Minibinder variants against a Crp/Fnr family transcriptional regulator

A target lysine, met by two binder aspartates, was the most distinctive residue of this site on a Crp/Fnr family transcriptional regulator from the Bacteroidota/Chlorobiota group. The 63-residue minibinder engaged the site mainly through its first strand and first helix. All structures and binding effects described here were computed, and none was measured.

Target: MKPGESIIKEGSLSSHIAYLKTGLATIHKKGVKGTDQILKILQPGCYIGMQTVLSNKIHQYSASAIEDSTICYIDITSFKDLISRNAQFANELILYLCRDELSYFARFVNVHQKQVDGRLADTILFFSDEVKKSRSFQIPLSRNDIAALICATRESVTRSIKDLSDIGSIRVKGKSFEILNYDLLKIISEKG

Starting binder, the first working design: GPILVIRPTEPNADAAVEDVYDILVLLFGDTDEVRRIRERLRREAVASGGKQTEFRIPLPPPR

Folding the sequences together gives this model.
Amino acid sequence: MKPGESIIKEGSLSSHIAYLKTGLATIHKKGVKGTDQILKILQPGCYIGMQTVLSNKIHQYSASAIEDSTICYIDITSFKDLISRNAQFANELILYLCRDELSYFARFVNVHQKQVDGRLADTILFFSDEVKKSRSFQIPLSRNDIAALICATRESVTRSIKDLSDIGSIRVKGKSFEILNYDLLKIISEKG
Amino acid sequence: GPILVIRPTEPNADAAVEDVYDILVLLFGDTDEVRRIRERLRREAVASGGKQTEFRIPLPPPR
């Protein structure tokens, strides 16, 4: 799949789940004003659309690739049958869902208690430490997408990037990010 | 018996079979039966001229 291609679409009848084999994706949901909000960045090993397996309902969110990605679509009927026949797999899914839920709790608290600089620092550190494992990397998101991810305006994200750059914590050119002072960026993330 | 249906998005037929195999290893472990399924899927991919987009896998019996 190419960047921007849809993995599952909000409002579509659930016929399968997706497993992210390689690449990167986002979960996103349309808000009341029709603007998409990015709920999570998905790494390989994620199940996508699984919430509808339990309810046989329409997809409540969309997922799209943000890098070249490979997906495996798994038929919902056979996925439910697998859960019922394989207790070890069912337990792995429960643990996965529990970890996922805790990550949303943390994001909910951070949106309400951290400043934009702190939330942007979290995002840069996430891409550096978890996704790219490098101090110099691409974030395959536009400023609008970053704003949606951290619940800010595009203008606030642009201003925050400048502020973090001016104090010498990062260097940014287009979608290329470099961490110049990791300890400083970490303090901003924690203080925010 | 029960059948697992997987559709990999990988366009290369050999790589698509490997993606399906990796999911089977995740679900069932790297057993002799899972390796036999991999070889069967490889033969089917060759026979289809690399056009197979859906893989139907009889679930191994639980152990």

Mutant 1. Asparagine went in place of binder Pro2 and phenylalanine in place of Thr9, both in loops. Pro2 had touched target Arg85, while Thr9 had hydrogen-bonded to target Ile71 and touched Met1 and Tyr73. The mutant was predicted to behave as a badly compromised binder. No reliable pose emerged, though losing the threonine hydroxyl may have contributed.

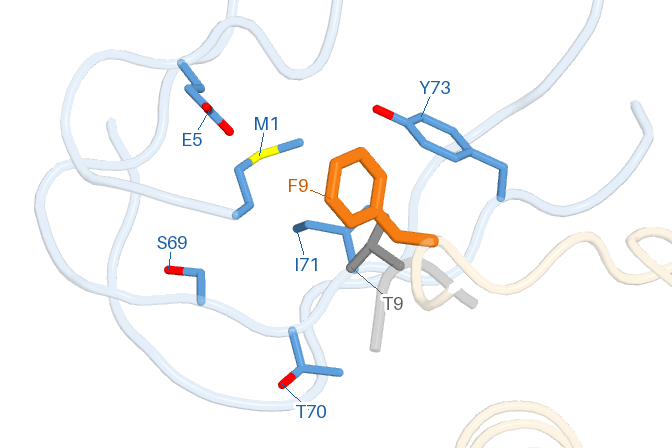
Phenylalanine in place of Thr9 near target Met1, Ile71 and Tyr73, with the old side chain gray, the new one orange and target residues blue. Throughout, dashed lines are the polar contacts of just the one model drawn; the text follows the consensus of the predictions, so the two can differ.

Mutant 2. The binder took valine in place of Arg7, a strand residue hydrogen-bonded to target His16 and Tyr73, and isoleucine in place of Thr9, the partner of target Ile71. Predicted binding was much weaker. The complex could not be modelled confidently, perhaps because neither new side chain could form hydrogen bonds.

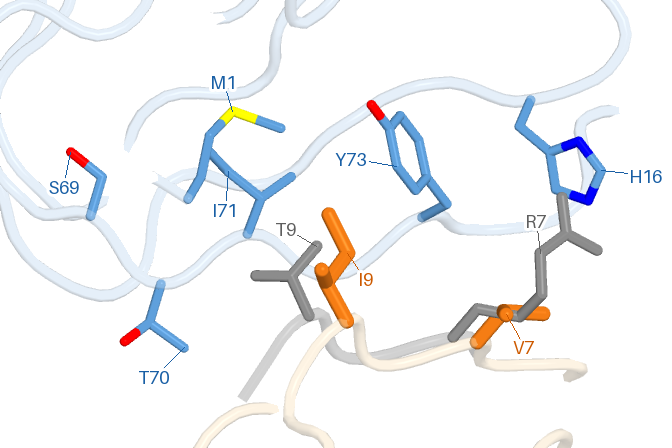
Valine in place of Arg7 and isoleucine in place of Thr9, with target His16, Ile71 and Tyr73.

Mutant 3. Aspartate went in place of binder Pro2, beside target Arg85, and methionine in place of helix residue Asp19, beside target Lys21. In the prediction, the mutant fell far short of the working design. Its placement was uncertain, but removing a negative charge near the lysine was one plausible cost.

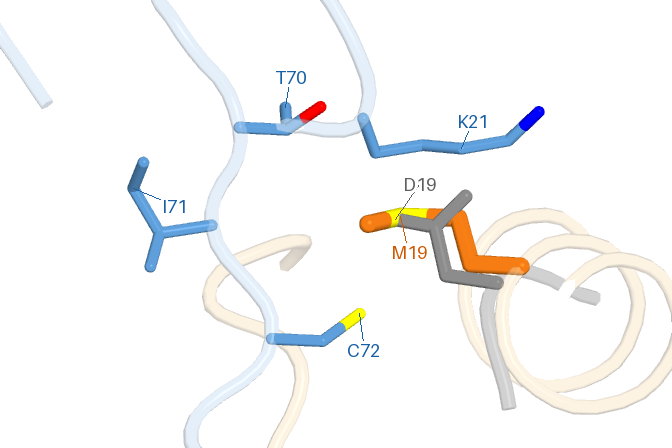
Methionine in place of Asp19, with target Lys21 and Cys72.

Mutant 4. The binder helix received glutamine in place of Asp19 and histidine in place of Leu27. Asp19 had touched target Lys21, and Leu27 had rested against target Leu82 and Phe89. The mutant was modelled as a severely impaired binder, without a dependable pose. Polar histidine may have suited those hydrophobic neighbours poorly, although its effect was not isolated.

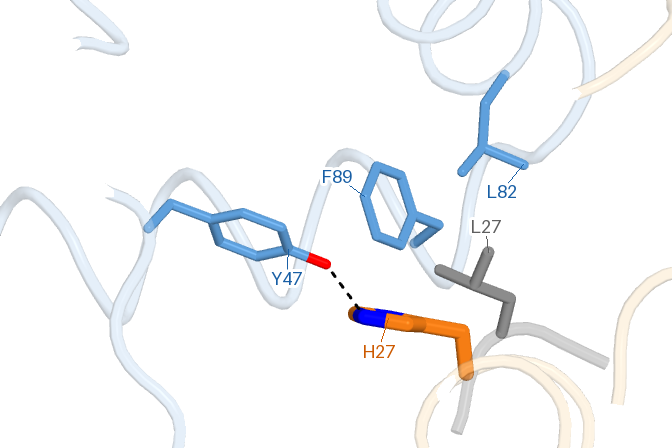
Histidine in place of Leu27, with target Tyr47, Leu82 and Phe89.

Mutant 5. The binder strand took histidine in place of Leu4, which had grazed target Ile74 and Ser78, and aspartate in place of Val5, which had paired with target Asp75. Computed binding was far weaker, and the pose was unresolved. Repulsion between the two aspartates was a possible cause.

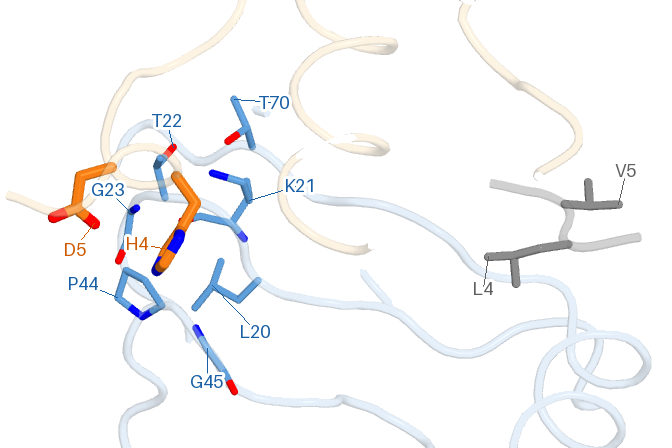
Histidine in place of Leu4 and aspartate in place of Val5, laid onto the earlier pose, with target Leu20, Lys21 and Pro44.

Mutant 6. Glutamate went in place of binder Pro2 and leucine in place of Asp19, the neighbours of target Arg85 and Lys21 respectively. The mutant was predicted to underperform the working design. With no trustworthy pose, contacts could not explain the decline.

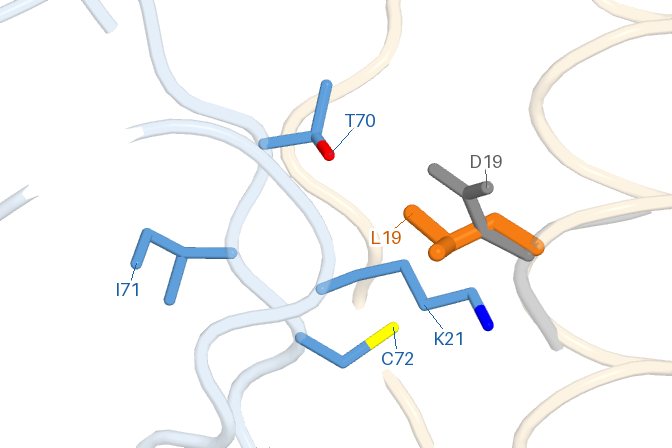
Leucine in place of Asp19, with target Lys21 and Cys72.

Mutant 7. The binder helix took isoleucine in place of Leu26, which had touched target Tyr19, and tryptophan in place of Leu27, which had touched target Leu82 and Phe89. The mutant was modelled as a greatly improved binder and became the working design. Trp27 kept both neighbours, reached target Ile74 and hydrogen-bonded to Tyr47, while Ile26 only brushed target Tyr19. The larger indole ring probably filled the hydrophobic patch better, though the two mutations came together.

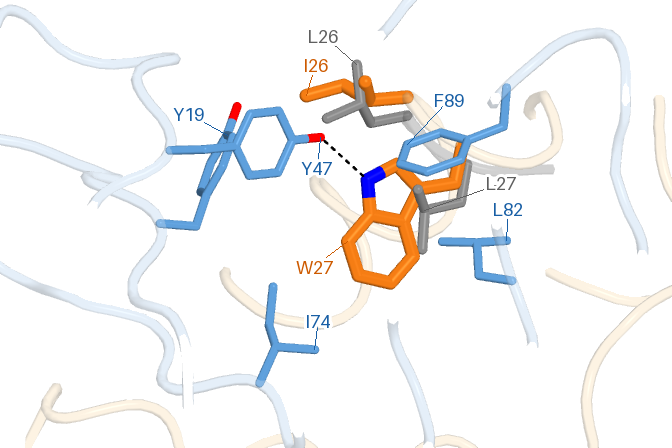
Isoleucine in place of Leu26 and tryptophan in place of Leu27, with target Tyr19, Tyr47, Ile74, Leu82 and Phe89.

Mutant 8. Valine went in place of both binder Ile23, on the helix against target Tyr19 and Cys72, and binder Leu59, in a loop against target Leu82 and Arg85. Predicted binding was weaker. Val23 lost target Cys72, and Val59 scarcely reached target Leu82, suggesting that valine was too short at one or both positions.

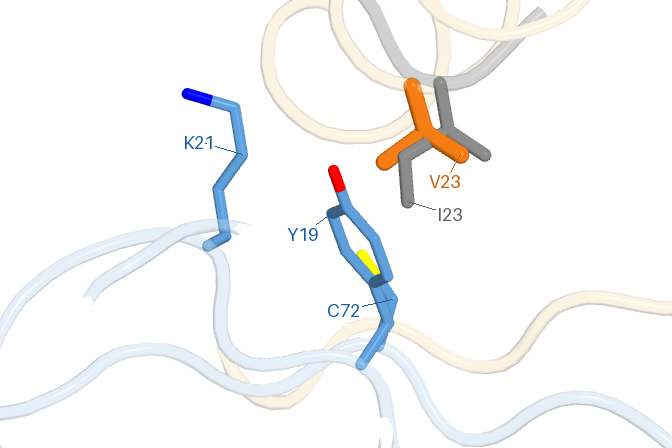
Valine in place of Ile23, with target Tyr19, Lys21 and Cys72.

Mutant 9. The only mutation was glycine in place of binder Asp19, which had leaned on target Lys21. The mutant was computed to underperform the working design. Gly19 made almost no contact with the lysine, and its flexibility may also have loosened the helix.

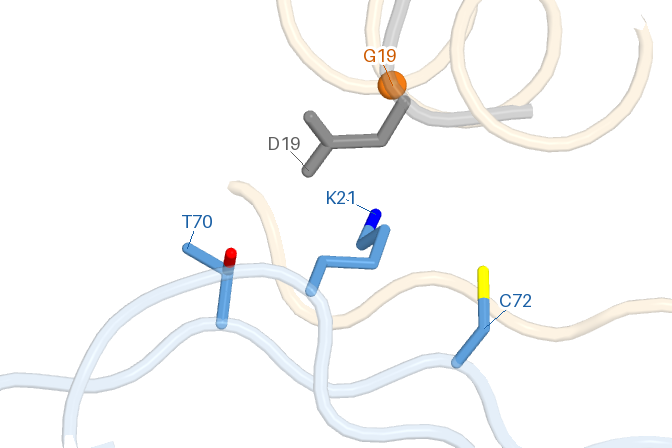
Glycine in place of Asp19, with target Lys21, Thr70 and Cys72.

Mutant 10. Glycine went in place of binder Trp27, which had engaged target Tyr47, Ile74, Leu82 and Phe89. The mutant behaved in the prediction as a heavily compromised binder. Gly27 offered only a backbone hydrogen bond to target Asn86, implying that the indole had supported much of the interface.

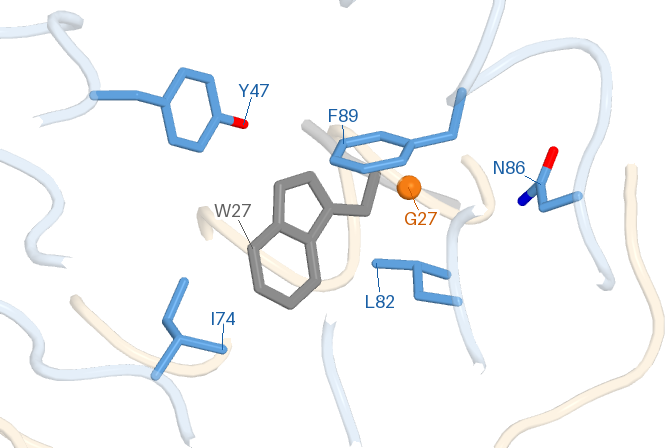
Glycine in place of Trp27, with target Tyr47, Leu82, Asn86 and Phe89.

Mutant 11. Methionine went in place of binder Leu59, the loop residue touching target Leu82 and Arg85. Predicted binding was stronger, and the mutation joined the working design. Met59 lay against target Asp81 and Arg85, and binder Trp27 gained a backbone hydrogen bond to target Asn86. The longer, flexible side chain perhaps followed the target helix more closely.

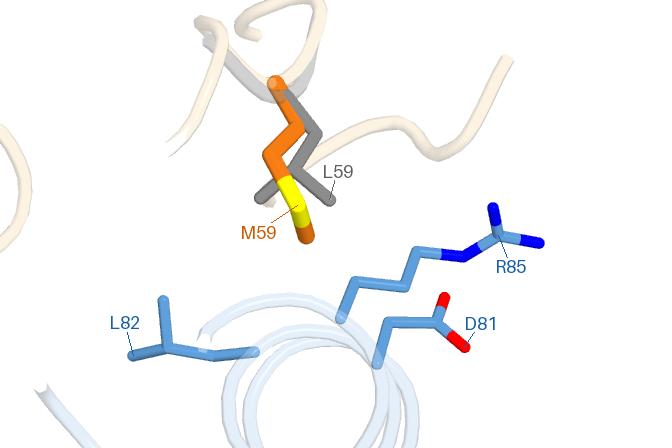
Methionine in place of Leu59, with target Asp81, Leu82 and Arg85.

Mutant 12. The binder helix took aspartate in place of Phe28, which had rested on target Leu82. The mutant was predicted to underperform the working design by a wide margin. No convincing pose was found, and putting a charge against leucine was probably unfavorable.

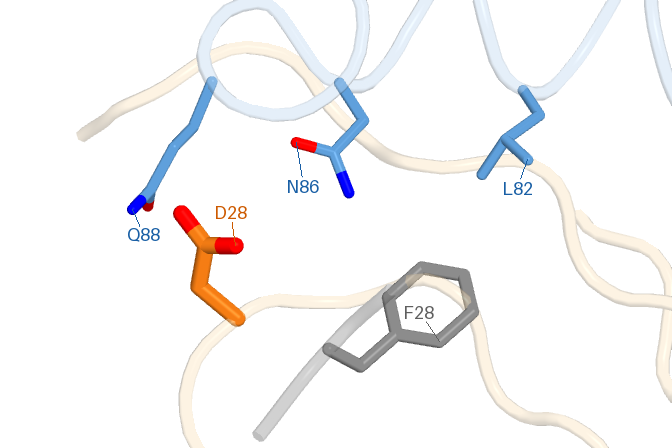
Aspartate in place of Phe28, laid onto the earlier pose, with target Leu82, Asn86 and Gln88.

Mutant 13. Asparagine went in place of binder Glu10, a loop residue touching target Thr70, and leucine in place of Ile23, which by then packed only against target Tyr19. The mutant was modelled as an improved binder, and both mutations entered the working design. Asn10 still touched target Thr70, while Leu23 spanned target Tyr19 and Cys72. Leucine's shape may have fitted better, but neither mutation was tried alone.

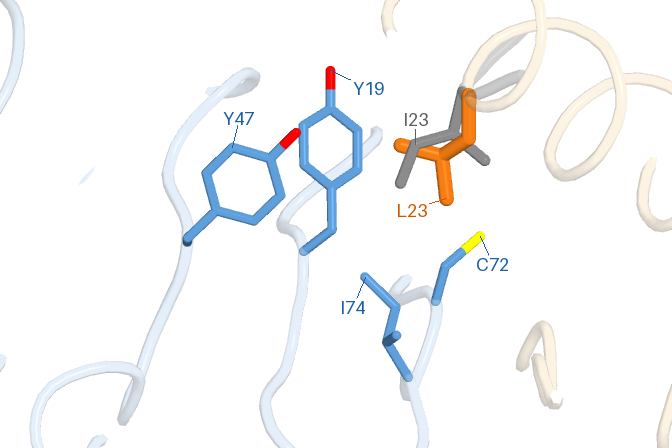
Leucine in place of Ile23, with target Tyr19 and Cys72.

Mutant 14. The binder took leucine in place of Val5, whose backbone had bonded to target Asp75 and Ser78, and isoleucine in place of Asp19, then salt-bridged to target Lys21. Computed binding was weaker. Leu5 preserved the strand contacts, whereas Ile19 touched the lysine without pairing charges, which may have explained the loss.

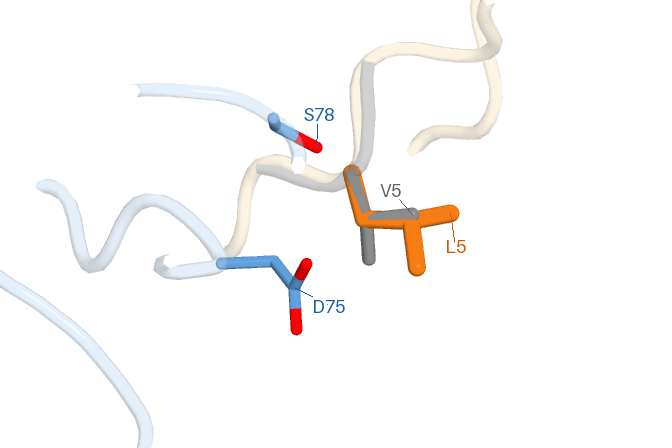
Leucine in place of Val5, with target Asp75 and Ser78.

Mutant 15. The binder strand received tryptophan in place of Pro8, which had only skimmed target Ile71 and Cys72. The mutant was predicted to trail the working design. Trp8 touched the same residues just as lightly, so the contacts left the result unexplained.

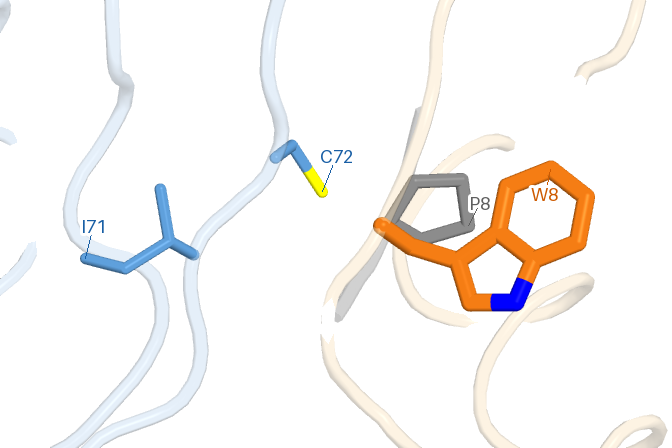
Tryptophan in place of Pro8, with target Ile71 and Cys72.

Mutant 16. Glycine went in place of binder Leu23, which had covered target Tyr19 and Cys72. The mutant was modelled as a far poorer binder. Gly23 lost both contacts and merely grazed target Lys21, probably leaving a gap beneath the helix.

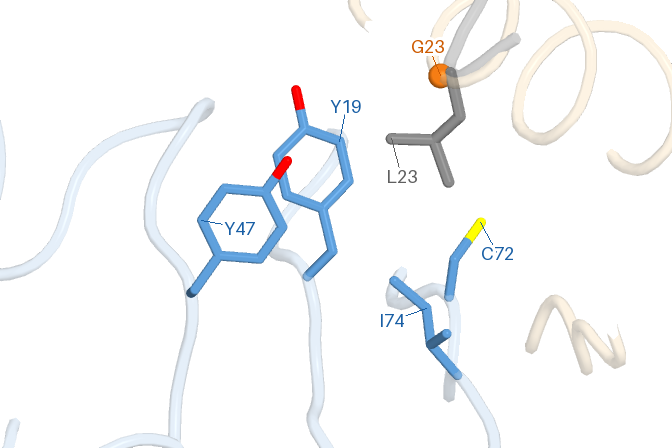
Glycine in place of Leu23, with target Tyr19, Tyr47 and Cys72.

Mutant 13 was the best design overall, with predicted binding far better than the start. It carried Ile26 and Trp27 from mutant 7, Met59 from mutant 11, and its own Asn10 and Leu23.

Final binder: GPILVIRPTNPNADAAVEDVYDLLVIWFGDTDEVRRIRERLRREAVASGGKQTEFRIPMPPPR

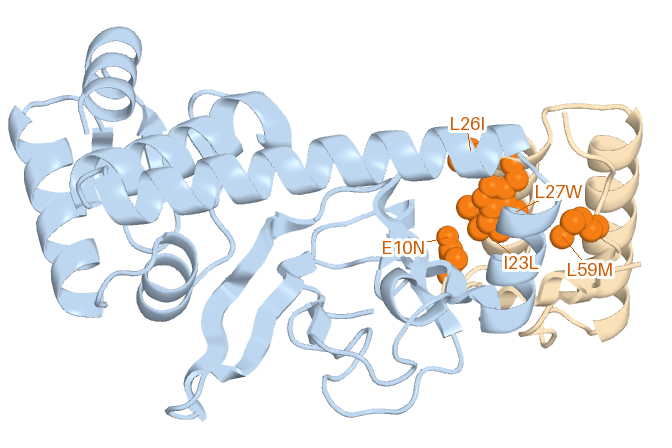
The final complex, with the target pale blue, the binder pale orange and side chains that differ from the start as orange spheres.

For this target, the predictions favored a binder helix with substantial hydrophobic side chains: tryptophan at 27 against target Ile74, Leu82 and Phe89, with a hydrogen bond to Tyr47, leucine at 23 over target Tyr19 and Cys72, and phenylalanine at 28 on target Leu82. They also favored aspartate at binder position 19, which joined Asp22 in pairing with target Lys21, and methionine at 59 along target Asp81, Leu82 and Arg85. Binder Val5, Arg7 and Thr9 supplied backbone pairing with target Asp75, Tyr73 and Ile71, and every mutant that altered them fared worse, though always with two mutations at once. The predictions argued against glycine at binder positions 19, 23 or 27, aspartate at 28 and tryptophan at 8.